Interviewer: The target is the SOS cell division inhibitor SulA from Marinobacterium: MYASAIDYSANPTPAQVPQQGGQITGRVTEIIQHSREVSLSPLLLPMLAQLSRQNRWLAIVGAPAEITRESLAEAGVDMEHLWFLKPSRKHSTLDLASRALKARTCHAVVSWHPDLDEAGMGQLQLSAACSDTQGIVVRGGH

The starting minibinder is: SEELAKAVKEFKDRYRSDIEEIYAAGAENVESEEDVKKAKKFLKDGEKQMKKNAKKFAKSLLEEEEEEEEEDN

This is the structural model for those sequences.
């Protein structure tokens, strides 16, 4: 409104058009496991090690049994800045992940949600939009 | 200046509240003394980052005040 400069550069790029509404609002990346028989550990462990660089916190929420402290240490994750968060009756995986995203202390929050619905994804996206923390959601493809 | 200090305090208070919420929720899953130490370290690092971000926030507000004063003069 205050600018009087002529801007003839172009229309907005196609990347501004959302493909699935809502999913563009947050810094949340989905990783979908299409087969229960194929472990994602060979993909996830190197990714987690990369996310743990720079001495910044990595929160692991609701991790499956194959993601262990030992496997993370072997992959090179900074175990001094790693926080394992387990759901409980008071705090679900979704609740813990949302709170971790809002806190801005973590570089990344990685959570496992076998049954995440649209409302839950929206909650995570809104929480991630409040911070510089990267959210990563691992879900089943069923 | 008083408005600046109030804005910075409100920024810190909200930031600290968010850190304390995840700390409290995470502390309920503590099963060992090592887990307690980890949760305390997380809180300490979060407060350190809060102070760093509050300093950046205060600096940005001061730059806005300097720009407004120059326009008024």
């Amino acid at each position: 409104m205050y600018a009087s400069a002529i801007d003839y550069s172009a229309n907005p790029t196609p990347a501004q058009v959302p493909q699935q509404g809502g999913q563009i609002t947050g810094r949340v990346t989905e990783i979908i496991q299409h087969s229960r028989e194929v472990s994602l550990s060979p993909l996830l462990l190197p990714m987690l090690a990369q996310l743990s660089r720079q001495n910044r916190w990595l929160a692991i929420v609701g991790a499956p049994a194959e993601i262990t402290r030992e496997s993370l240490a072997e992959a090179g994750v900074d175990m001094e800045h790693l926080w394992f968060l387990k759901p409980s009756r008071k705090h679900s995986t979704l609740d813990l992940a949302s709170r971790a995203l809002k806190a801005r202390t973590c570089h990344a929050v990685v959570s496992w949600h076998p049954d995440l619905d649209e409302a839950g994804m929206g909650q995570l996206q809104l929480s991630a939009a409040c911070s510089d923390t990267q959210g990563i959601v691992v879900r089943g493809g069923h | 200046s008083e408005e600046l200090a109030k804005a910075v305090k409100e920024f810190k208070d909200r930031y600290r509240s968010d850190i304390e919420e995840i700390y409290a929720a995470g502390a309920e899953n503590v099963e060992s003394e090592e887990d307690v130490k980890k949760a305390k370290k997380f809180l300490k690092d979060g407060e350190k980052q809060m102070k760093k971000n509050a300093k950046k926030f205060a600096k940005s507000l001061l730059e806005e005040e300097e720009e407004e004063e120059e326009e008024d003069n």

Designer: All structures here are computed, and each effect reflects how a model rates the predicted interface, with nothing measured.

Interviewer: What happens with lysine in place of the binder's Glu10?

Designer: The mutant is far less likely to bind, by the model, which cannot settle on a placement for it. Glu10, in the first helix, has no lasting contact with SulA, so contacts don't explain this. Reversing the charge might disturb the binder itself.

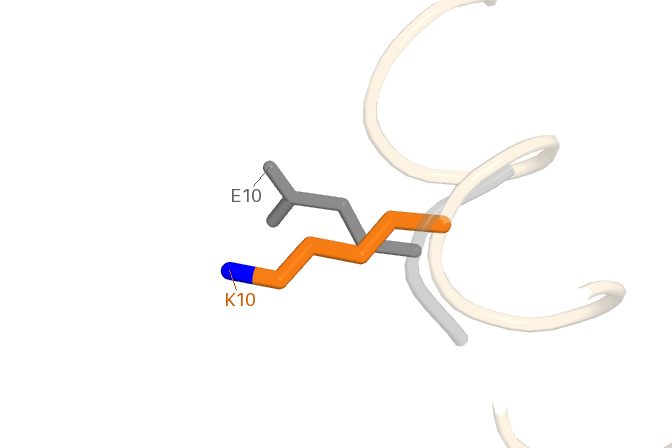
Lysine in place of Glu10, overlaid on the parent's pose, with the old side chain gray and the new one orange; target residues, blue in these close-ups, are too distant to appear. In every panel, a dashed line is a polar contact in that particular model; the description keeps to bonds found in a majority of the models.

Interviewer: And glutamate in place of Asp45, in the second helix?

Designer: It ranks worse. Asp45 lies against the target's Trp57 and hydrogen bonds to it, whereas the mutant has no reliable pose. The charge is unchanged, so the extra length may spoil the fit.

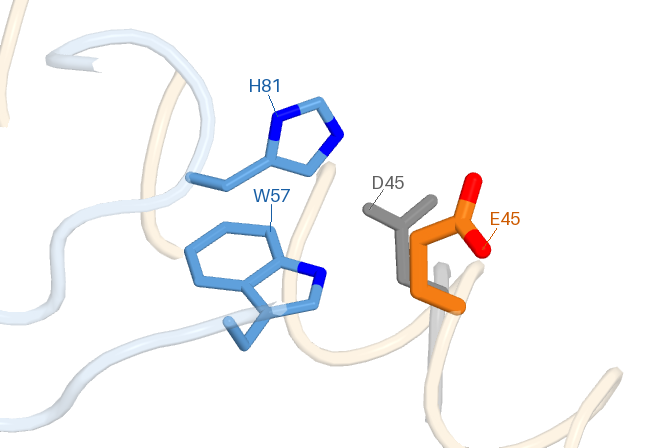
Glutamate in place of Asp45, with target residues Trp57 and His81.

Interviewer: Suppose we combine lysine in place of Glu10, valine in place of Glu21 and valine in place of Ile22?

Designer: The predicted effect is strongly negative, and the docking is uncertain. In the parent, Glu21 makes a backbone hydrogen bond with the target's Arg99, and Ile22 rests on Trp83, Arg99 and Ala100. But Lys10 alone gives a similar result, so this says little about either valine.

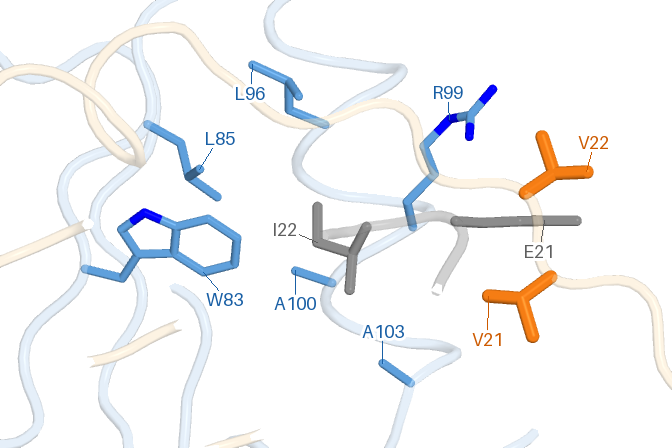
Valines in place of Glu21 and Ile22, overlaid on the parent's pose near target residues including Trp83, Arg99 and Ala100.

Interviewer: What about glutamate in place of Phe42?

Designer: Predicted affinity falls sharply, and no dependable complex emerges. Phe42 sits against the target's Trp57, Trp83, Thr105 and Cys106. Glutamate probably fails to replace that broad nonpolar surface, and burying its charge would be costly.

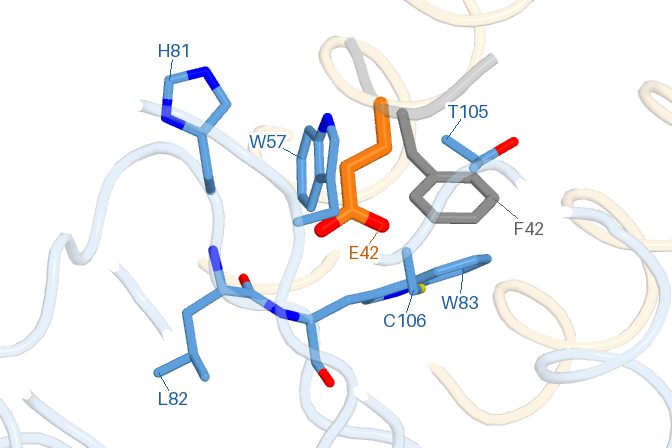
Glutamate in place of Phe42, overlaid on the parent's pose beside the target's Trp57, Trp83, Thr105 and Cys106.

Interviewer: How about valine in place of Ile22, leucine in place of Ala27 and glutamine in place of Lys38?

Designer: This mutant scores above the parent and becomes the new parent. Val22 keeps isoleucine's partners, while position 27 makes no sustained contact either way. Lys38 leans on the target's Trp57 and Leu82 and hydrogen bonds to the Met79 backbone. Gln38 bonds to the backbones of both Met79 and Leu82, plausibly because an amide can both donate and accept.

Elsewhere, the binder's Asn29 shifts its backbone partner from Lys86 to Pro87, Lys41 gains a bond to the Glu80 backbone, and Glu28 loses its bond to His91. No single change can take the credit.

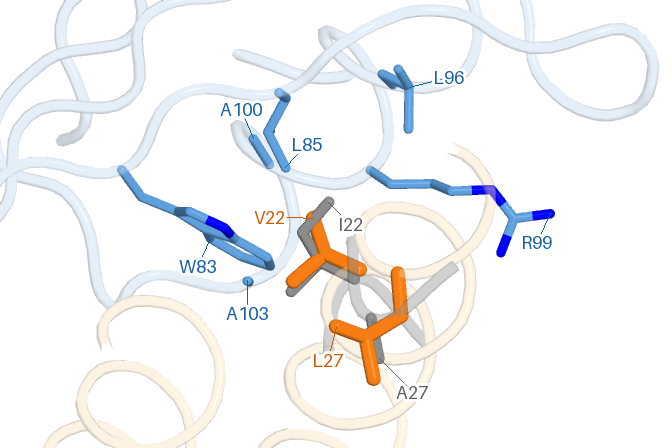
Valine in place of Ile22 and leucine in place of Ala27, with target residues including Trp83, Arg99 and Ala100.

Interviewer: What comes of phenylalanine in place of Tyr23, serine in place of Ala25 and tryptophan in place of Ala39?

Designer: They rank far worse, leaving the binder's position unresolved. In the parent, Tyr23 only grazes the target's Trp83, Ala25 meets His91 and Arg99, and Ala39 nestles against Trp83. A bulky tryptophan could crowd that last site, though the changes aren't separated.

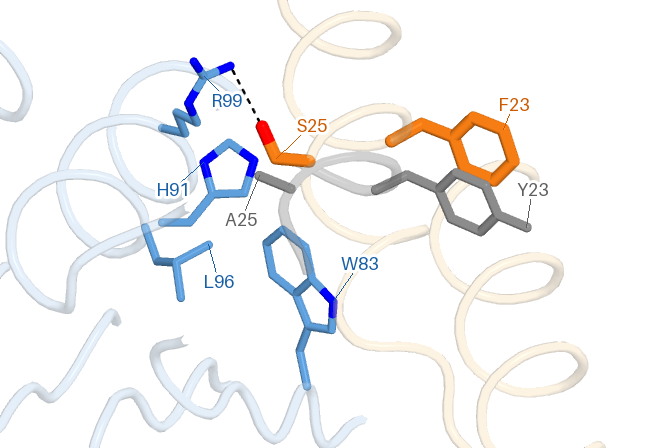
Serine in place of Ala25 and phenylalanine in place of Tyr23, with the target's Trp83, His91, Leu96 and Arg99.

Interviewer: And glutamine in place of Asn29, tyrosine in place of Phe57 and histidine in place of Ala58?

Designer: Predicted affinity falls. Asn29 touches the target's Lys86 and Ser88 and bonds to the Pro87 backbone. The longer Gln29 touches Leu85 and Lys86 and bonds to the Lys86 backbone instead. The binder's Phe42 also loses Cys106. Binder positions 57 and 58 have no regular target partners, but could still contribute to the drop.

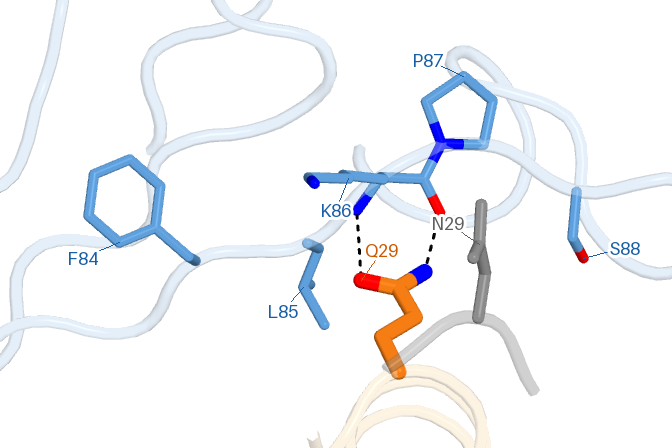
Glutamine in place of Asn29, beside target residues Phe84 through Ser88.

Interviewer: What does valine in place of Ala25 do?

Designer: It scores below the parent. Valine keeps the target's His91 and Arg99 and adds Leu96, while the binder's Glu28 and Asn29 regain their earlier hydrogen bonds. Those gains don't explain the result, although valine's branched side chain generally suits a helix less well than alanine.

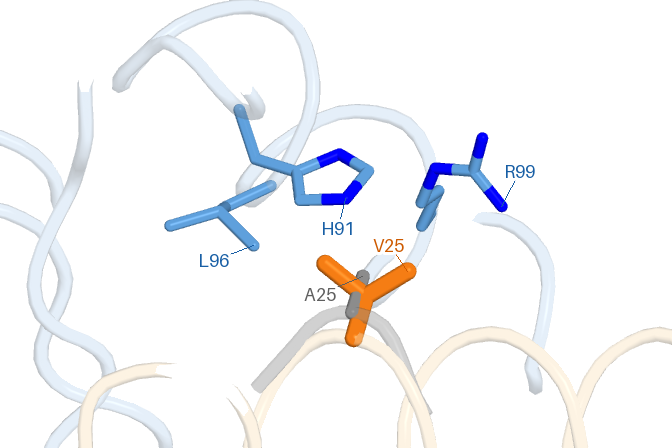
Valine in place of Ala25, with the target's His91, Leu96 and Arg99.

Interviewer: And valine in place of Glu21, by itself?

Designer: The predicted effect is positive, so Val21 is carried forward. Glu21 forms a salt bridge with the target's Arg99. Valine instead lies against His91 and Arg99, and the binder's Asp18 takes over the salt bridge. The inference is that this arrangement adds nonpolar contact while keeping the arginine paired. Meanwhile, the binder's Tyr15 moves from Arg104 to Thr105, Val22 loses Trp83, and Ala25 loses His91.

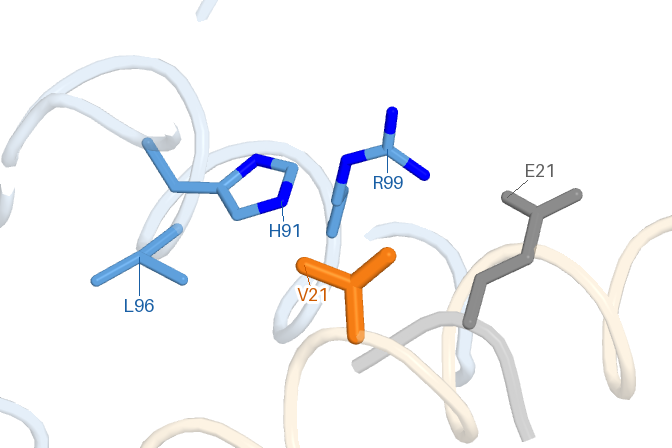
Valine in place of Glu21, with the target's His91, Leu96 and Arg99.

Interviewer: What about glycine in place of Phe11, phenylalanine in place of Gln38 and histidine in place of Gln49?

Designer: By the model, binding is much less likely, and no trustworthy pose appears. In the parent, Phe11 contacts the target's Arg104, Gln49 contacts Thr105, and Gln38 touches Trp57 alongside its backbone bonds. A phenyl ring cannot make those bonds, and glycine tends to loosen helices, but any of the changes could be responsible.

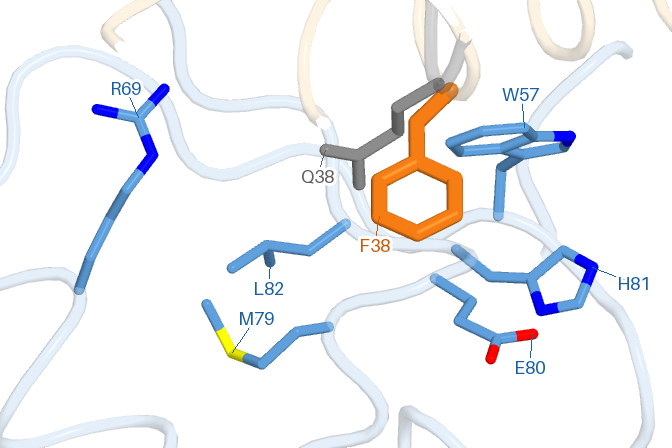
Phenylalanine in place of Gln38, with target residues including Trp57, Met79 and Leu82.

Interviewer: And alanine in place of Glu71?

Designer: It ranks about level with the parent, which stays. Neither residue engages SulA from this far end of the second helix. The salt bridge from the binder's Lys56 to the target's Asp132 disappears without evident cost.

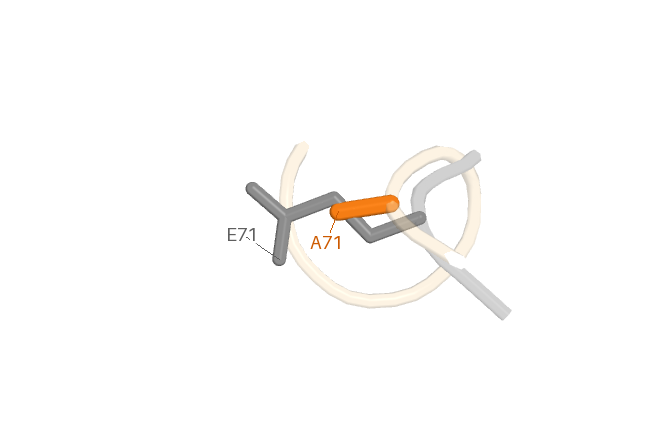
Alanine in place of Glu71, with the old binder overlaid on the new pose and no target residue near enough to show.

Interviewer: How does glutamine in place of Asn29 fare alone?

Designer: It scores far below the parent, whose Asn29 now hydrogen bonds to the backbone of the target's Phe84. Glutamine touches Phe84 and Lys86 without that bond. The binder's Tyr15 also loses Thr105, and Asn53 loses its bond to the Arg104 backbone. Both Gln29 mutants suggest that the shorter amide fits here more comfortably.

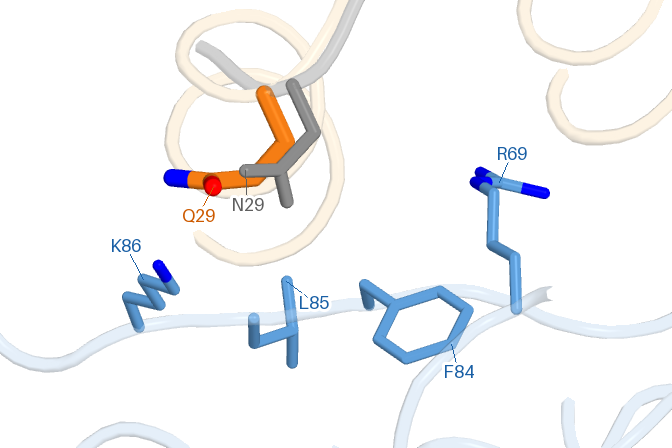
Glutamine in place of Asn29, with the target's Arg69, Phe84, Leu85 and Lys86.

Interviewer: What about tyrosine in place of Asp45?

Designer: Predicted affinity falls steeply. Tyrosine contacts the target's Trp57 and Thr105 but gives up the hydrogen bond to Trp57. The binder's Asn29, Gln38 and Phe42 gain contacts, while Tyr15, Asn53 and Lys56 lose some. Together with the glutamate result, this suggests a need for a short hydrogen bond acceptor.

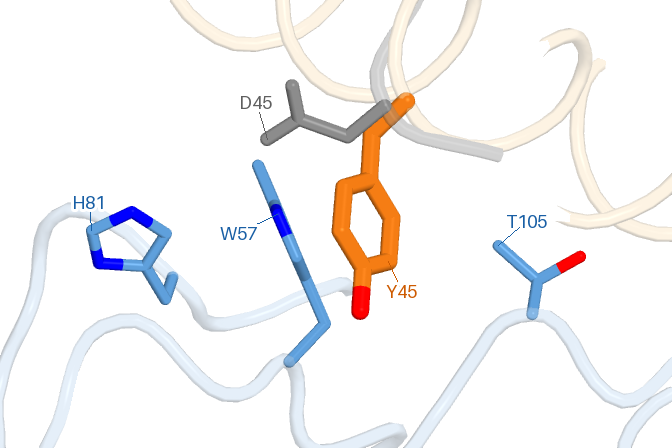
Tyrosine in place of Asp45, with the target's Trp57, His81 and Thr105.

Interviewer: And isoleucine in place of Leu27?

Designer: The mutant ranks worse. Both side chains just brush the target's Trp83, so contacts offer no explanation. Leucine's greater preference for helices may matter.

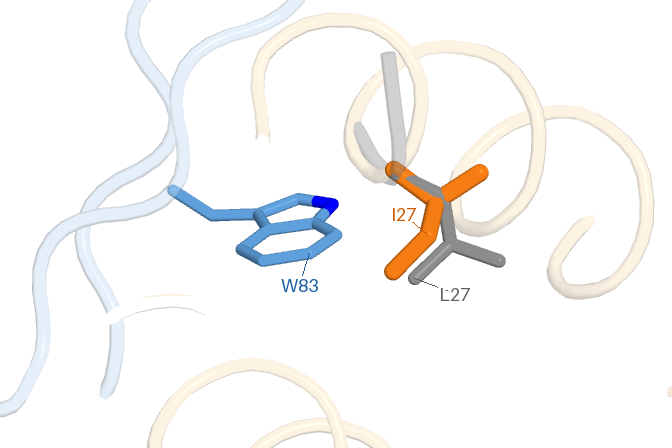
Isoleucine in place of Leu27, with the target's Trp83.

Interviewer: What follows from asparagine in place of Asp18, lysine in place of Glu47 and alanine in place of Ser60?

Designer: The predicted effect is negative. Asn18 trades the salt bridge with the target's Arg99 for a hydrogen bond, still touches Arg99 and Lys102, and adds Ala103. Positions 47 and 60 make no persistent target contact. The binder's Ile19 picks up Thr105 as Tyr15 returns to Arg104, while Asn53 and Lys56 lose their polar links. The cause can't be assigned from this mutant.

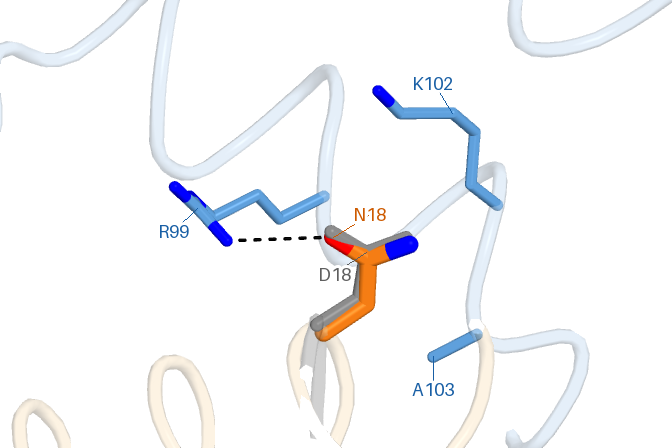
Asparagine in place of Asp18, with the target's Arg99, Lys102 and Ala103.

Interviewer: And asparagine in place of Asp18 alone?

Designer: That mutant is more likely to bind, by the model, and replaces the parent. Asn18 hydrogen bonds to the target's Arg99 and stays against Arg99 and Lys102. A neutral amide may be cheaper to bury than a carboxylate. This points to Lys47, Ala60 or their combination with Asn18 as the source of the previous drop.

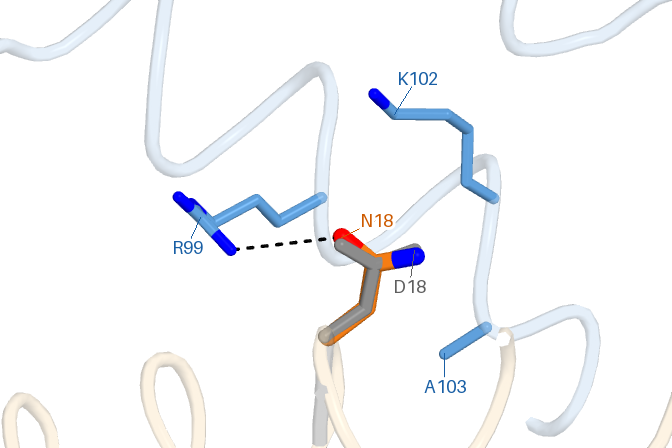
Asparagine in place of Asp18 as a single change, beside the target's Arg99, Lys102 and Ala103.

Interviewer: Which design comes out best overall?

Designer: The one carrying Asn18, Val21, Val22, Leu27 and Gln38. It ranks far better than the start, and its interface is confidently predicted: SEELAKAVKEFKDRYRSNIEVVYAAGLENVESEEDVKQAKKFLKDGEKQMKKNAKKFAKSLLEEEEEEEEEDN

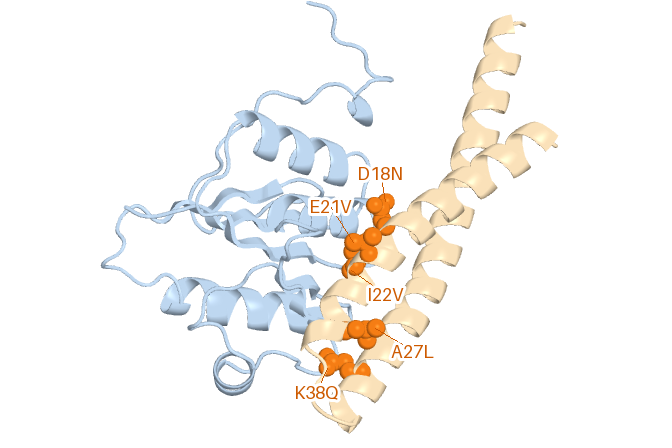
The final complex, with the target pale blue, the binder pale orange and side chains differing from the start as orange spheres.

Interviewer: What does this target want from a binder?

Designer: Around the target's Trp57 and Trp83, the predictions favor aromatic Phe42 and short, hydrogen bonding Asp45, with Tyr23 and small Ala39 adjoining Trp83. Around Arg99, they favor neutral Asn18 and nonpolar Val21, alongside Val22, with little Ala25 against Leu96. The amides of Asn29 and Gln38 bond to exposed target backbone, although support for Val22 and Gln38 comes only from combined changes. The binder's Tyr15, Gln49 and Asn53 cover the target's Ala103 to Thr105.

The predictions argue against a negative charge at binder position 42, larger side chains at 25, 29 or 45, isoleucine at 27 and lysine at 10. They favor a close fit over extra contacts, and even positions that never touch SulA can matter.